Nanobody variants against bacterial acyl carrier protein

The target is a bacterial acyl carrier protein, a small protein that holds growing acyl chains during biosynthesis. The site on it spans helices and loops, and mixes methionines and isoleucines with polar and charged side chains.

Target sequence: MQISMQTVKTLFEKIGRNDINENTQDLIGEDIIDSVDMMKLIIEIEKLFNQPLNAKFIIPDNFQDFQSIQKMLEQAMN

Starting nanobody (VHH) sequence: EVQLVESGGGVVQPGGSLRLSCAASGFTLSIKLMYWYRQAAGIERELIASIITDDGTLYVDSVKGRFTISRDNSENTMYLQMNSLRAEDTGLYYCAAVSYRLGPRGSFIHYWGQGTLVTVSS

Modelled complex:
């Protein structure tokens, strides 16, 4: 499944983080998103695809920027 | 120390039911990502259900309509009600949880139980 950058942008909009975009880097490394943001993001991912996100994908490297989230979703969502 | 302990496995005939429990200790009620997995012999561990937030539950197609995940926060226990069991449901069933540690090197912490065996024998 191909995932667009707009899809990733929409996920951040749904959690109220319109300030985050495809140029934002180091989301976890720079504490740009907190634990509440992370929970909301995972909830919105599971809602969007209507399937569980396998816990094996829930690692920091998969949530650092739009590109890492996109690649993770393409692997995780069939 | 955080621990997950499954129970409720056993031997059951096809069409039967079992209820699995996952007792969590050392957690606060802030842990919101919990899962059930299963593993048949010779196969990789398979995600079967997740529970997120108060009542957000999702299932893989092979168990949808037959299995129900639920959580009792007052008892710090997650459950898997399994109905209409089939031979292919045989396996070792694990509960899992994920927490997120905030900080400059923020991390996810993954917790696994030891598993409880379910055998559906014809």
């Amino acid at each position: 499944m191909q995932i667009s950058m707009q899809t990733v942008k929409t996920l951040f909009e749904k959690i109220g983080r319109n300030d985050i975009n495809e140029n934002t880097q180091d989301l976890i490394g720079e504490d740009i998103i907190d634990s509440v943001d992370m929970m909301k993001l995972i909830i919105e991912i599971e809602k969007l695809f209507n399937q569980p996100l396998n816990a094996k994908f829930i690692i920091p490297d998969n949530f650092q920027d739009f590109q890492s989230i996109q690649k993770m979703l393409e692997q995780a969502m069939n | 120390e955080v621990q997950l302990v499954e129970s409720g496995g056993g031997v059951v005939q096809p069409g039967g039911s079992l209820r699995l429990s996952c007792a969590a200790s050392g957690f606060t009620l802030s842990i919101k990502l919990m899962y059930w997995y299963r593993q048949a012999a010779g196969i990789e561990r398979e995600l079967i259900a997740s529970i997120i937030t108060d009542d957000g539950t999702l299932y893989v197609d092979s168990v949808k309509g037959r299995f129900t995940i639920s959580r009792d926060n007052s008892e710090n226990t997650m459950y898997l009600q399994m109905n209409s069991l089939r031979a292919e449901d045989t396996g070792l069933y694990y509960c899992a949880a994920v927490s997120y540690r905030l900080g400059p090197r923020g991390s996810f912490i993954h917790y696994w139980g030891q598993g409880t065996l379910v055998t559906v024998s014809s």

All structures and binding outcomes here are computed, and none is measured. Residues are numbered sequentially along each chain, not by an antibody scheme. Each mutant makes one swap in the current lead, the best binder so far, beginning with the starting nanobody.

1. Compare the mutant carrying arginine in place of Leu58 with the starting nanobody: which is predicted to bind more tightly? The mutant, which becomes the current lead. In CDR2, leucine lies against the target's Glu46, Asn50, Gln51 and Pro52. Arginine keeps these contacts, reaches target Lys47 and donates a hydrogen bond to the Glu46 backbone. Its long stem probably stands in for leucine while its tip suits the polar surroundings.

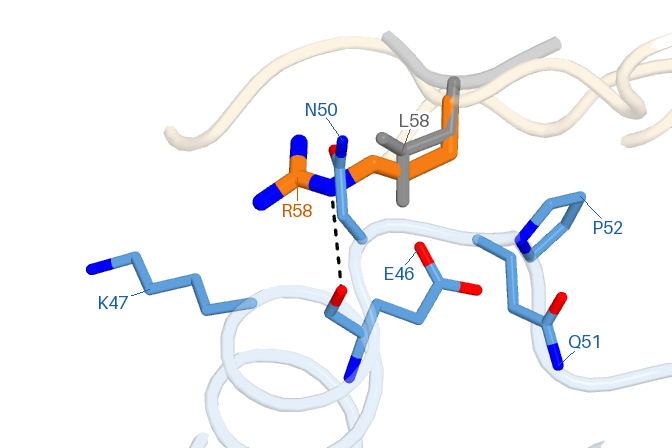
Arginine (orange) in place of Leu58 (gray), with target Glu46, Lys47, Asn50, Gln51 and Pro52 in blue. Dashes in these pictures mark polar contacts in a single prediction; the text counts only contacts that most of the models share.

2. Is lysine in place of Ser50 predicted to raise affinity? No, it lowers modelled affinity sharply. This CDR2 serine hydrogen-bonds to target Glu46, and with lysine no reliable binding arrangement emerges. Lysine might seem a good partner for glutamate, but the spot may have room only for a short polar group.

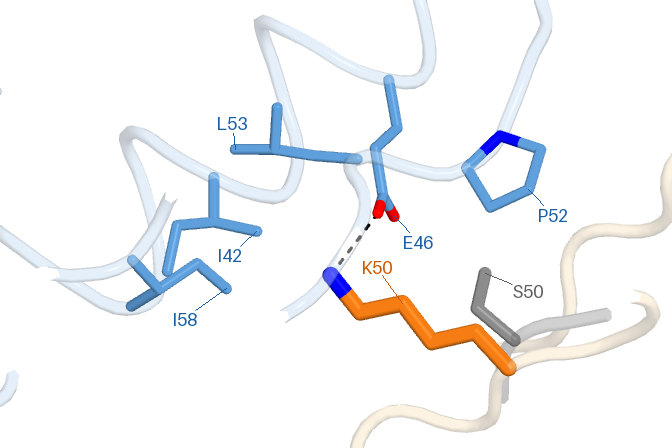
Lysine in place of Ser50, with target Ile42, Glu46, Pro52, Leu53 and Ile58.

3. How does lysine in place of Arg105 stack up against the current lead on predicted binding? Roughly level, so arginine stays. Neither side chain makes a lasting contact with the target from this CDR3 position, and the charge is unchanged.

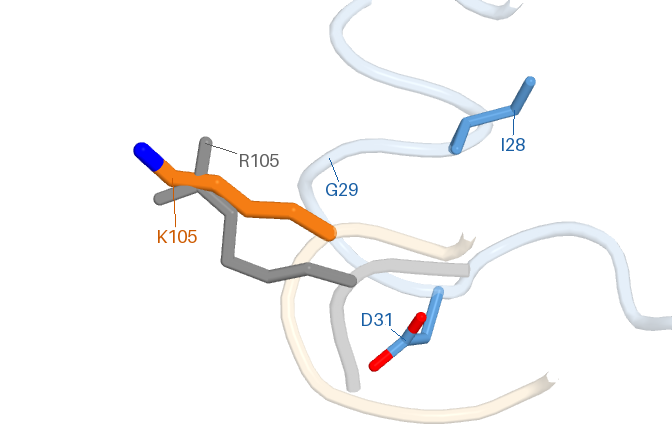
Lysine in place of Arg105, with target Ile28, Gly29 and Asp31.

4. Which is expected to bind more tightly, the current lead or the mutant with methionine in place of Asp55? The current lead. In CDR2, aspartate touches target Ile43 and forms a salt bridge with target Lys47. Methionine keeps only the Ile43 contact, so the missing charge pair is the likely cost.

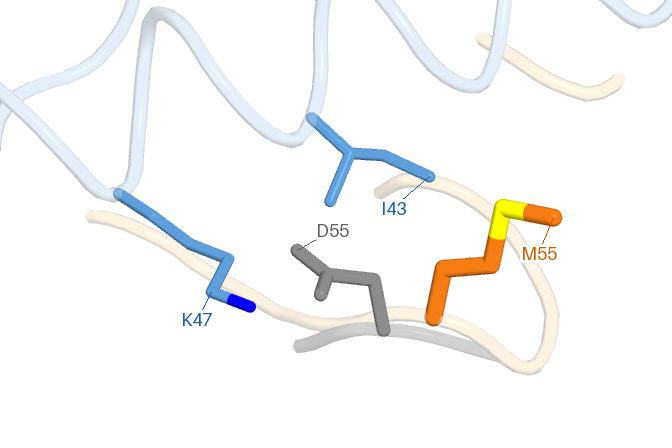
Methionine in place of Asp55, with target Ile43 and Lys47.

5. Does serine in place of Gly103 improve computed affinity? No, it is essentially unchanged. The CDR3 glycine only grazes target Asp31, and serine finds no steady partner. Binder His110 gains a contact with target Ile58, to no evident benefit, and glycine stays.

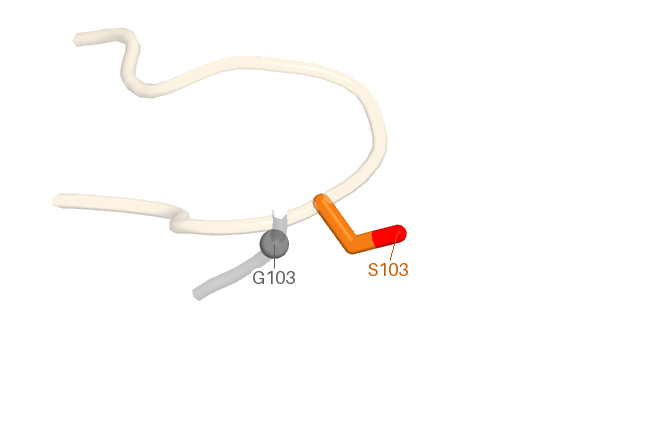
Serine in place of Gly103, with no target residue near enough to draw.

6. Where does serine in place of Gly106 stand against the current lead on modelled binding? About even, and the swap is set aside. This CDR3 glycine brushes target Ile28 and Pro60, whereas serine hydrogen-bonds to target Asp31. The new bond may do little more than replace bonds to water.

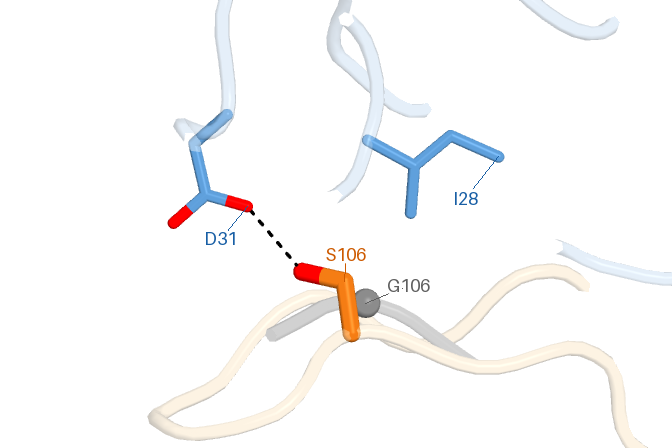
Serine in place of Gly106, with target Ile28 and Asp31.

7. Compare alanine in place of Ser50 with the current lead: which has the tighter predicted binding? The current lead, by a wide margin. Alanine lacks the hydroxyl that bonds to target Glu46, and the mutant cannot be placed on the target with confidence. Small size alone is apparently not enough here.

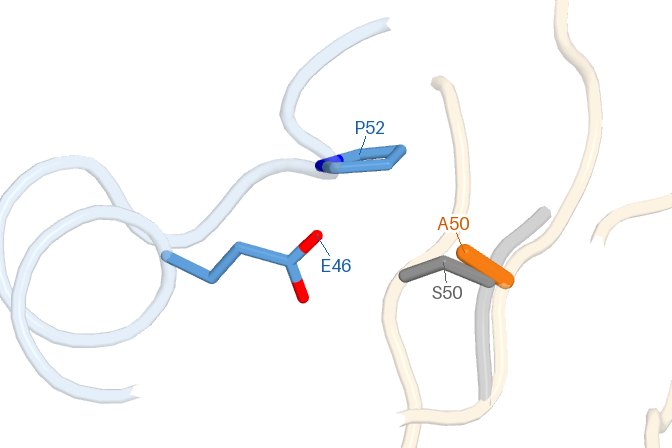
Alanine in place of Ser50, laid onto the earlier design's pose, with target Glu46 and Pro52.

8. Is histidine in place of Gly56 expected to increase affinity? Yes, predicted affinity improves, and this mutant becomes the current lead. Glycine offers the target no stable contact from this CDR2 position, while histidine rests against target Ile43 and Glu46 and hydrogen-bonds to the latter. Binder Ile52 also gains contacts with target Met39 and Ile42, and binder Arg58 bonds to target Asn50. Meanwhile, binder Leu33 and Asp55 lose touch with target Met39 and Ile43, respectively. Covering more of the helix plausibly helps, though no single contact can take the credit.

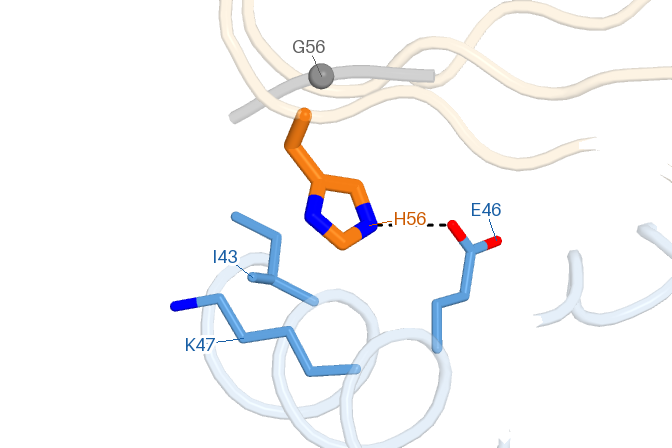
Histidine in place of Gly56, with target Ile43, Glu46 and Lys47.

9. How does glutamate in place of His110 fare against the current lead on computed binding? Far behind it. The CDR3 histidine sits against target Ala55 and hydrogen-bonds to the backbone of target Ile58. Glutamate merely skims target Ala55 and Lys56, and binder Ile52 loses target Met39. A negative charge probably fits poorly against this largely nonpolar patch.

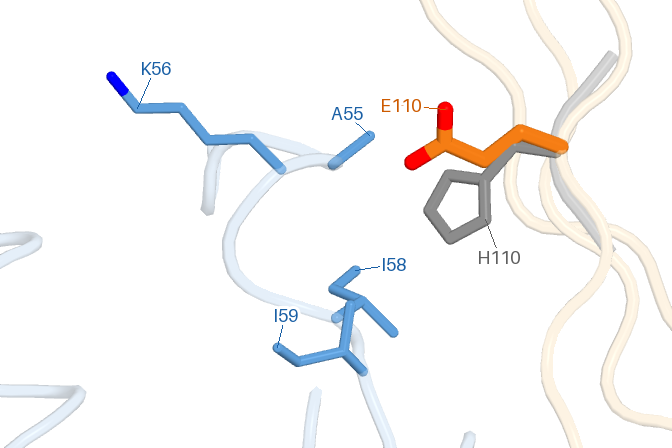
Glutamate in place of His110, with target Ala55, Lys56, Ile58 and Ile59.

10. Which is modelled to bind more tightly, the mutant with methionine in place of His110 or the current lead? Neither; they look equivalent, and histidine stays. Methionine holds the contact with target Ala55 but gives up the backbone bond to target Ile58. That suggests packing matters more here than the bond, although a new hydrogen bond from binder Tyr100 to the backbone of target Ser35 may compensate.

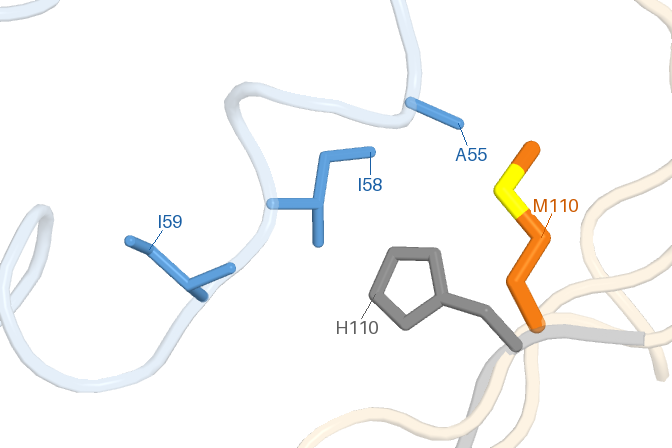
Methionine in place of His110, with target Ala55, Ile58 and Ile59.

11. Does tryptophan in place of His56 bring a gain in predicted affinity? No, it brings a large loss. The nanobody shifts on the target, and tryptophan meets target Ile28, Met38 and Pro60 instead of histidine's partners, Ile43 and Glu46. Binder Ile52, Arg58 and Lys64 also lose contacts. The larger ring is probably too bulky for the original arrangement.

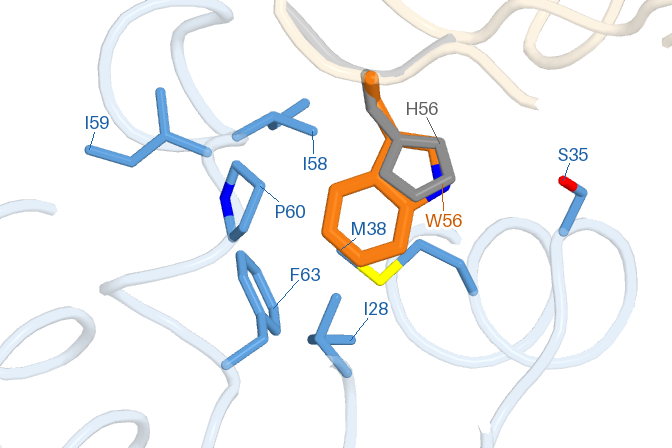
Tryptophan in place of His56, with the old binder laid onto the new pose and target residues including Ile28, Met38 and Pro60.

12. How does valine in place of Ser50 compare with the current lead on expected binding? It falls far behind. The bond to target Glu46 disappears and the binder repositions, bringing valine against target Ala55 and Ile58. Binder Leu33 and Tyr35 find new contacts, but Tyr35 leaves target Ala55 and binder Tyr37 lets go of target Asn54. Together with lysine and alanine, this points to a need for a small side chain with a hydroxyl.

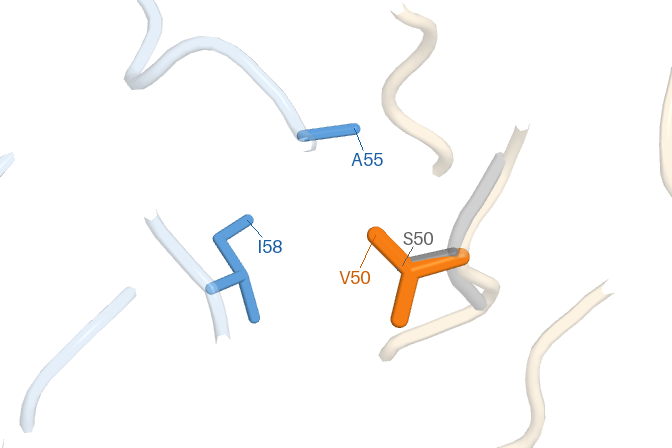
Valine in place of Ser50, with the old binder laid onto the new pose beside target Ala55 and Ile58.

13. Set leucine in place of Tyr100 beside the current lead: which is predicted to bind more tightly? The leucine mutant, which takes over as the current lead. In CDR3, tyrosine contacts only target Ser35, while leucine also nestles against target Met38, Met39 and Ile42. Binder Leu102 picks up target Ile28 as well. A compact, branched side chain seems to fit this greasy helical surface better than a long, polar-tipped ring.

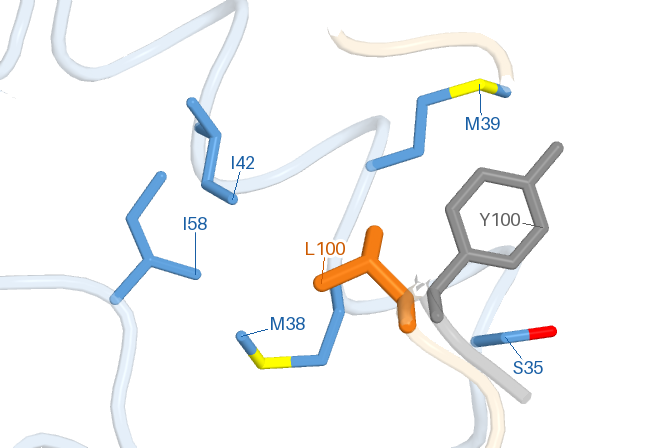
Leucine in place of Tyr100, with target Ser35, Met38, Met39, Ile42 and Ile58.

14. Is isoleucine in place of Tyr59 computed to strengthen binding? No, it makes little difference, and tyrosine stays. The CDR2 tyrosine lightly touches target Gln51 and Pro52, and isoleucine just reaches Pro52, so neither seems to contribute much. Binder Lys32 loses its contact with target Met39 at no apparent cost.

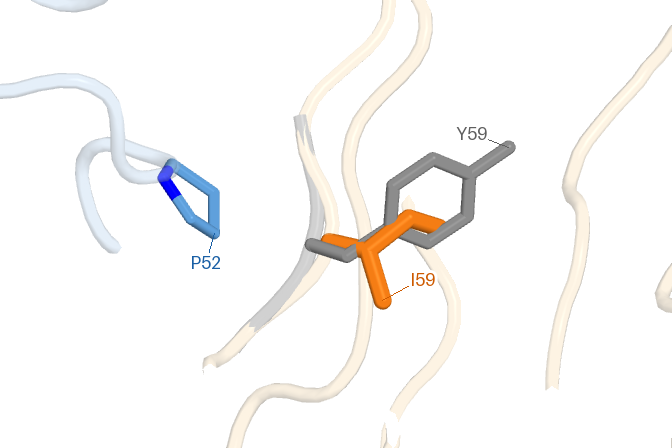
Isoleucine in place of Tyr59, with target Pro52.

15. How does lysine in place of His56 stack up against the current lead on modelled binding? Roughly level, so histidine is retained. Lysine still leans on target Ile43 but lacks histidine's packing and hydrogen bond with target Glu46. Reaching Ile43 without excess bulk may therefore be what counts here.

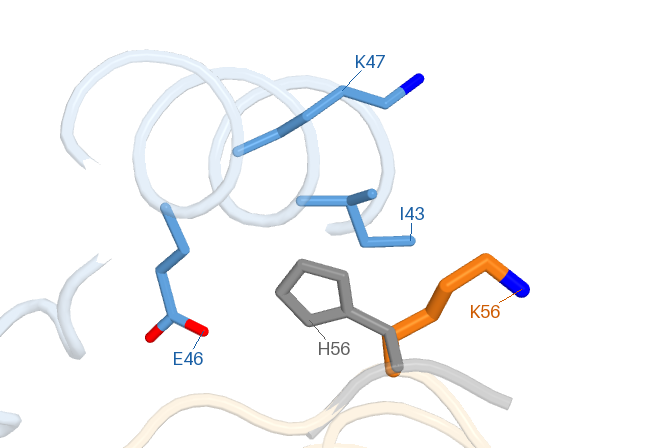
Lysine in place of His56, with target Ile43, Glu46 and Lys47.

16. Between the current lead and the mutant with leucine in place of Ile109, which is expected to bind more tightly? Neither, and isoleucine stays. This CDR3 position has no consistent target contact with either residue. Binder Lys32 and Ile52 both lose target Met39, and the contacts do not explain why that costs so little.

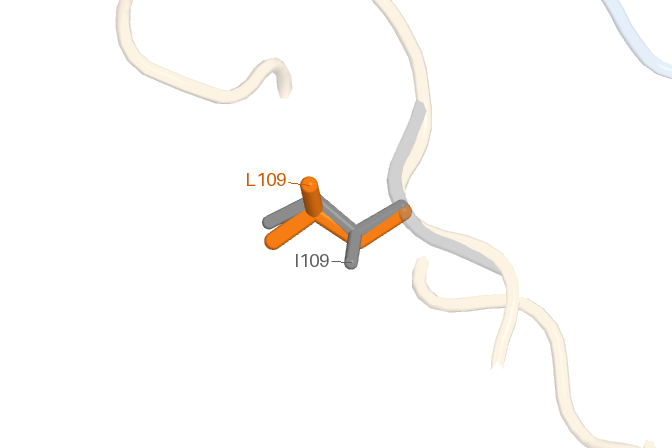
Leucine in place of Ile109, with no target residue close enough to show.

17. Does asparagine in place of Gly106 raise predicted affinity? No, it stays about the same, and glycine is kept. Both residues make only glancing contact with target Pro60. As with serine, the position appears tolerant but offers little.

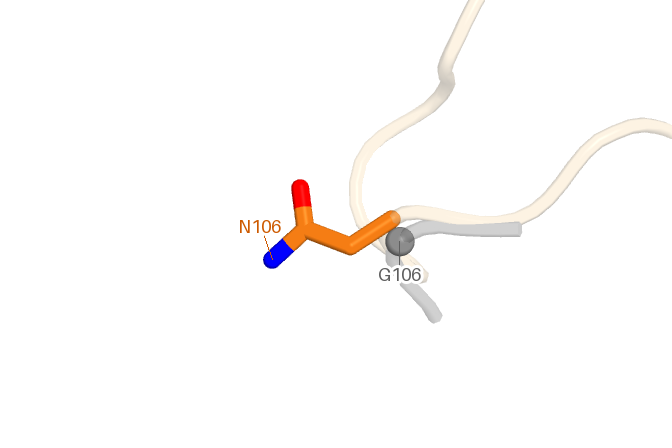
Asparagine in place of Gly106, with no target residue within drawing range.

The best design overall is the mutant from step 13, which carries arginine in place of Leu58, histidine in place of Gly56 and leucine in place of Tyr100. Its predicted binding is far better than that of the starting nanobody, and its interface is modelled with confidence.

Final sequence: EVQLVESGGGVVQPGGSLRLSCAASGFTLSIKLMYWYRQAAGIERELIASIITDDHTRYVDSVKGRFTISRDNSENTMYLQMNSLRAEDTGLYYCAAVSLRLGPRGSFIHYWGQGTLVTVSS

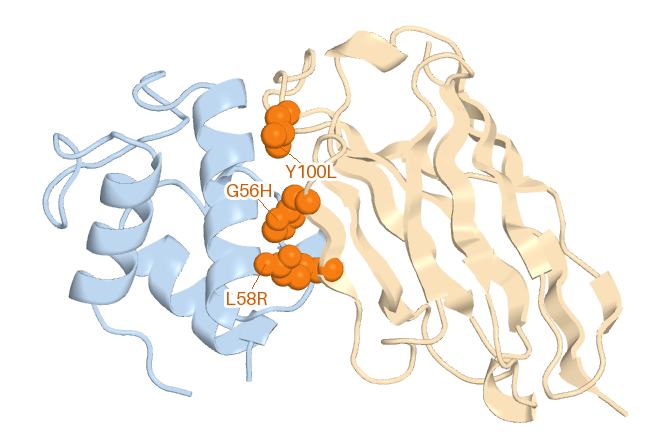
The whole final complex, with the target pale blue, the binder pale orange and side chains that differ from the start as orange spheres.

The predictions favor a binder whose CDR2 meets the target's Glu46 and Lys47 with well-placed polar groups: a small hydroxyl at binder position 50, an acid at 55 and a long hydrogen-bond donor, arginine, at 58. At binder position 56, histidine and lysine both reach target Ile43 and serve about equally.

On the target's nonpolar helix, around Met38, Met39 and Ile42, they favor leucine at binder position 100, alongside binder Ile52. Binder position 110 does best with a side chain that lies against target Ala55, such as histidine or methionine. Binder Tyr37 bonds to target Asn54 and binder Phe108 covers target Met38 and Ile58 to Pro60, though no swap tests either.

The predictions argue against replacing binder Ser50, removing the charge at 55, or putting tryptophan at 56 or glutamate at 110. The swaps tried at binder positions 59, 103, 105, 106 and 109, at or beyond the edge of the interface, leave expected binding much as it is.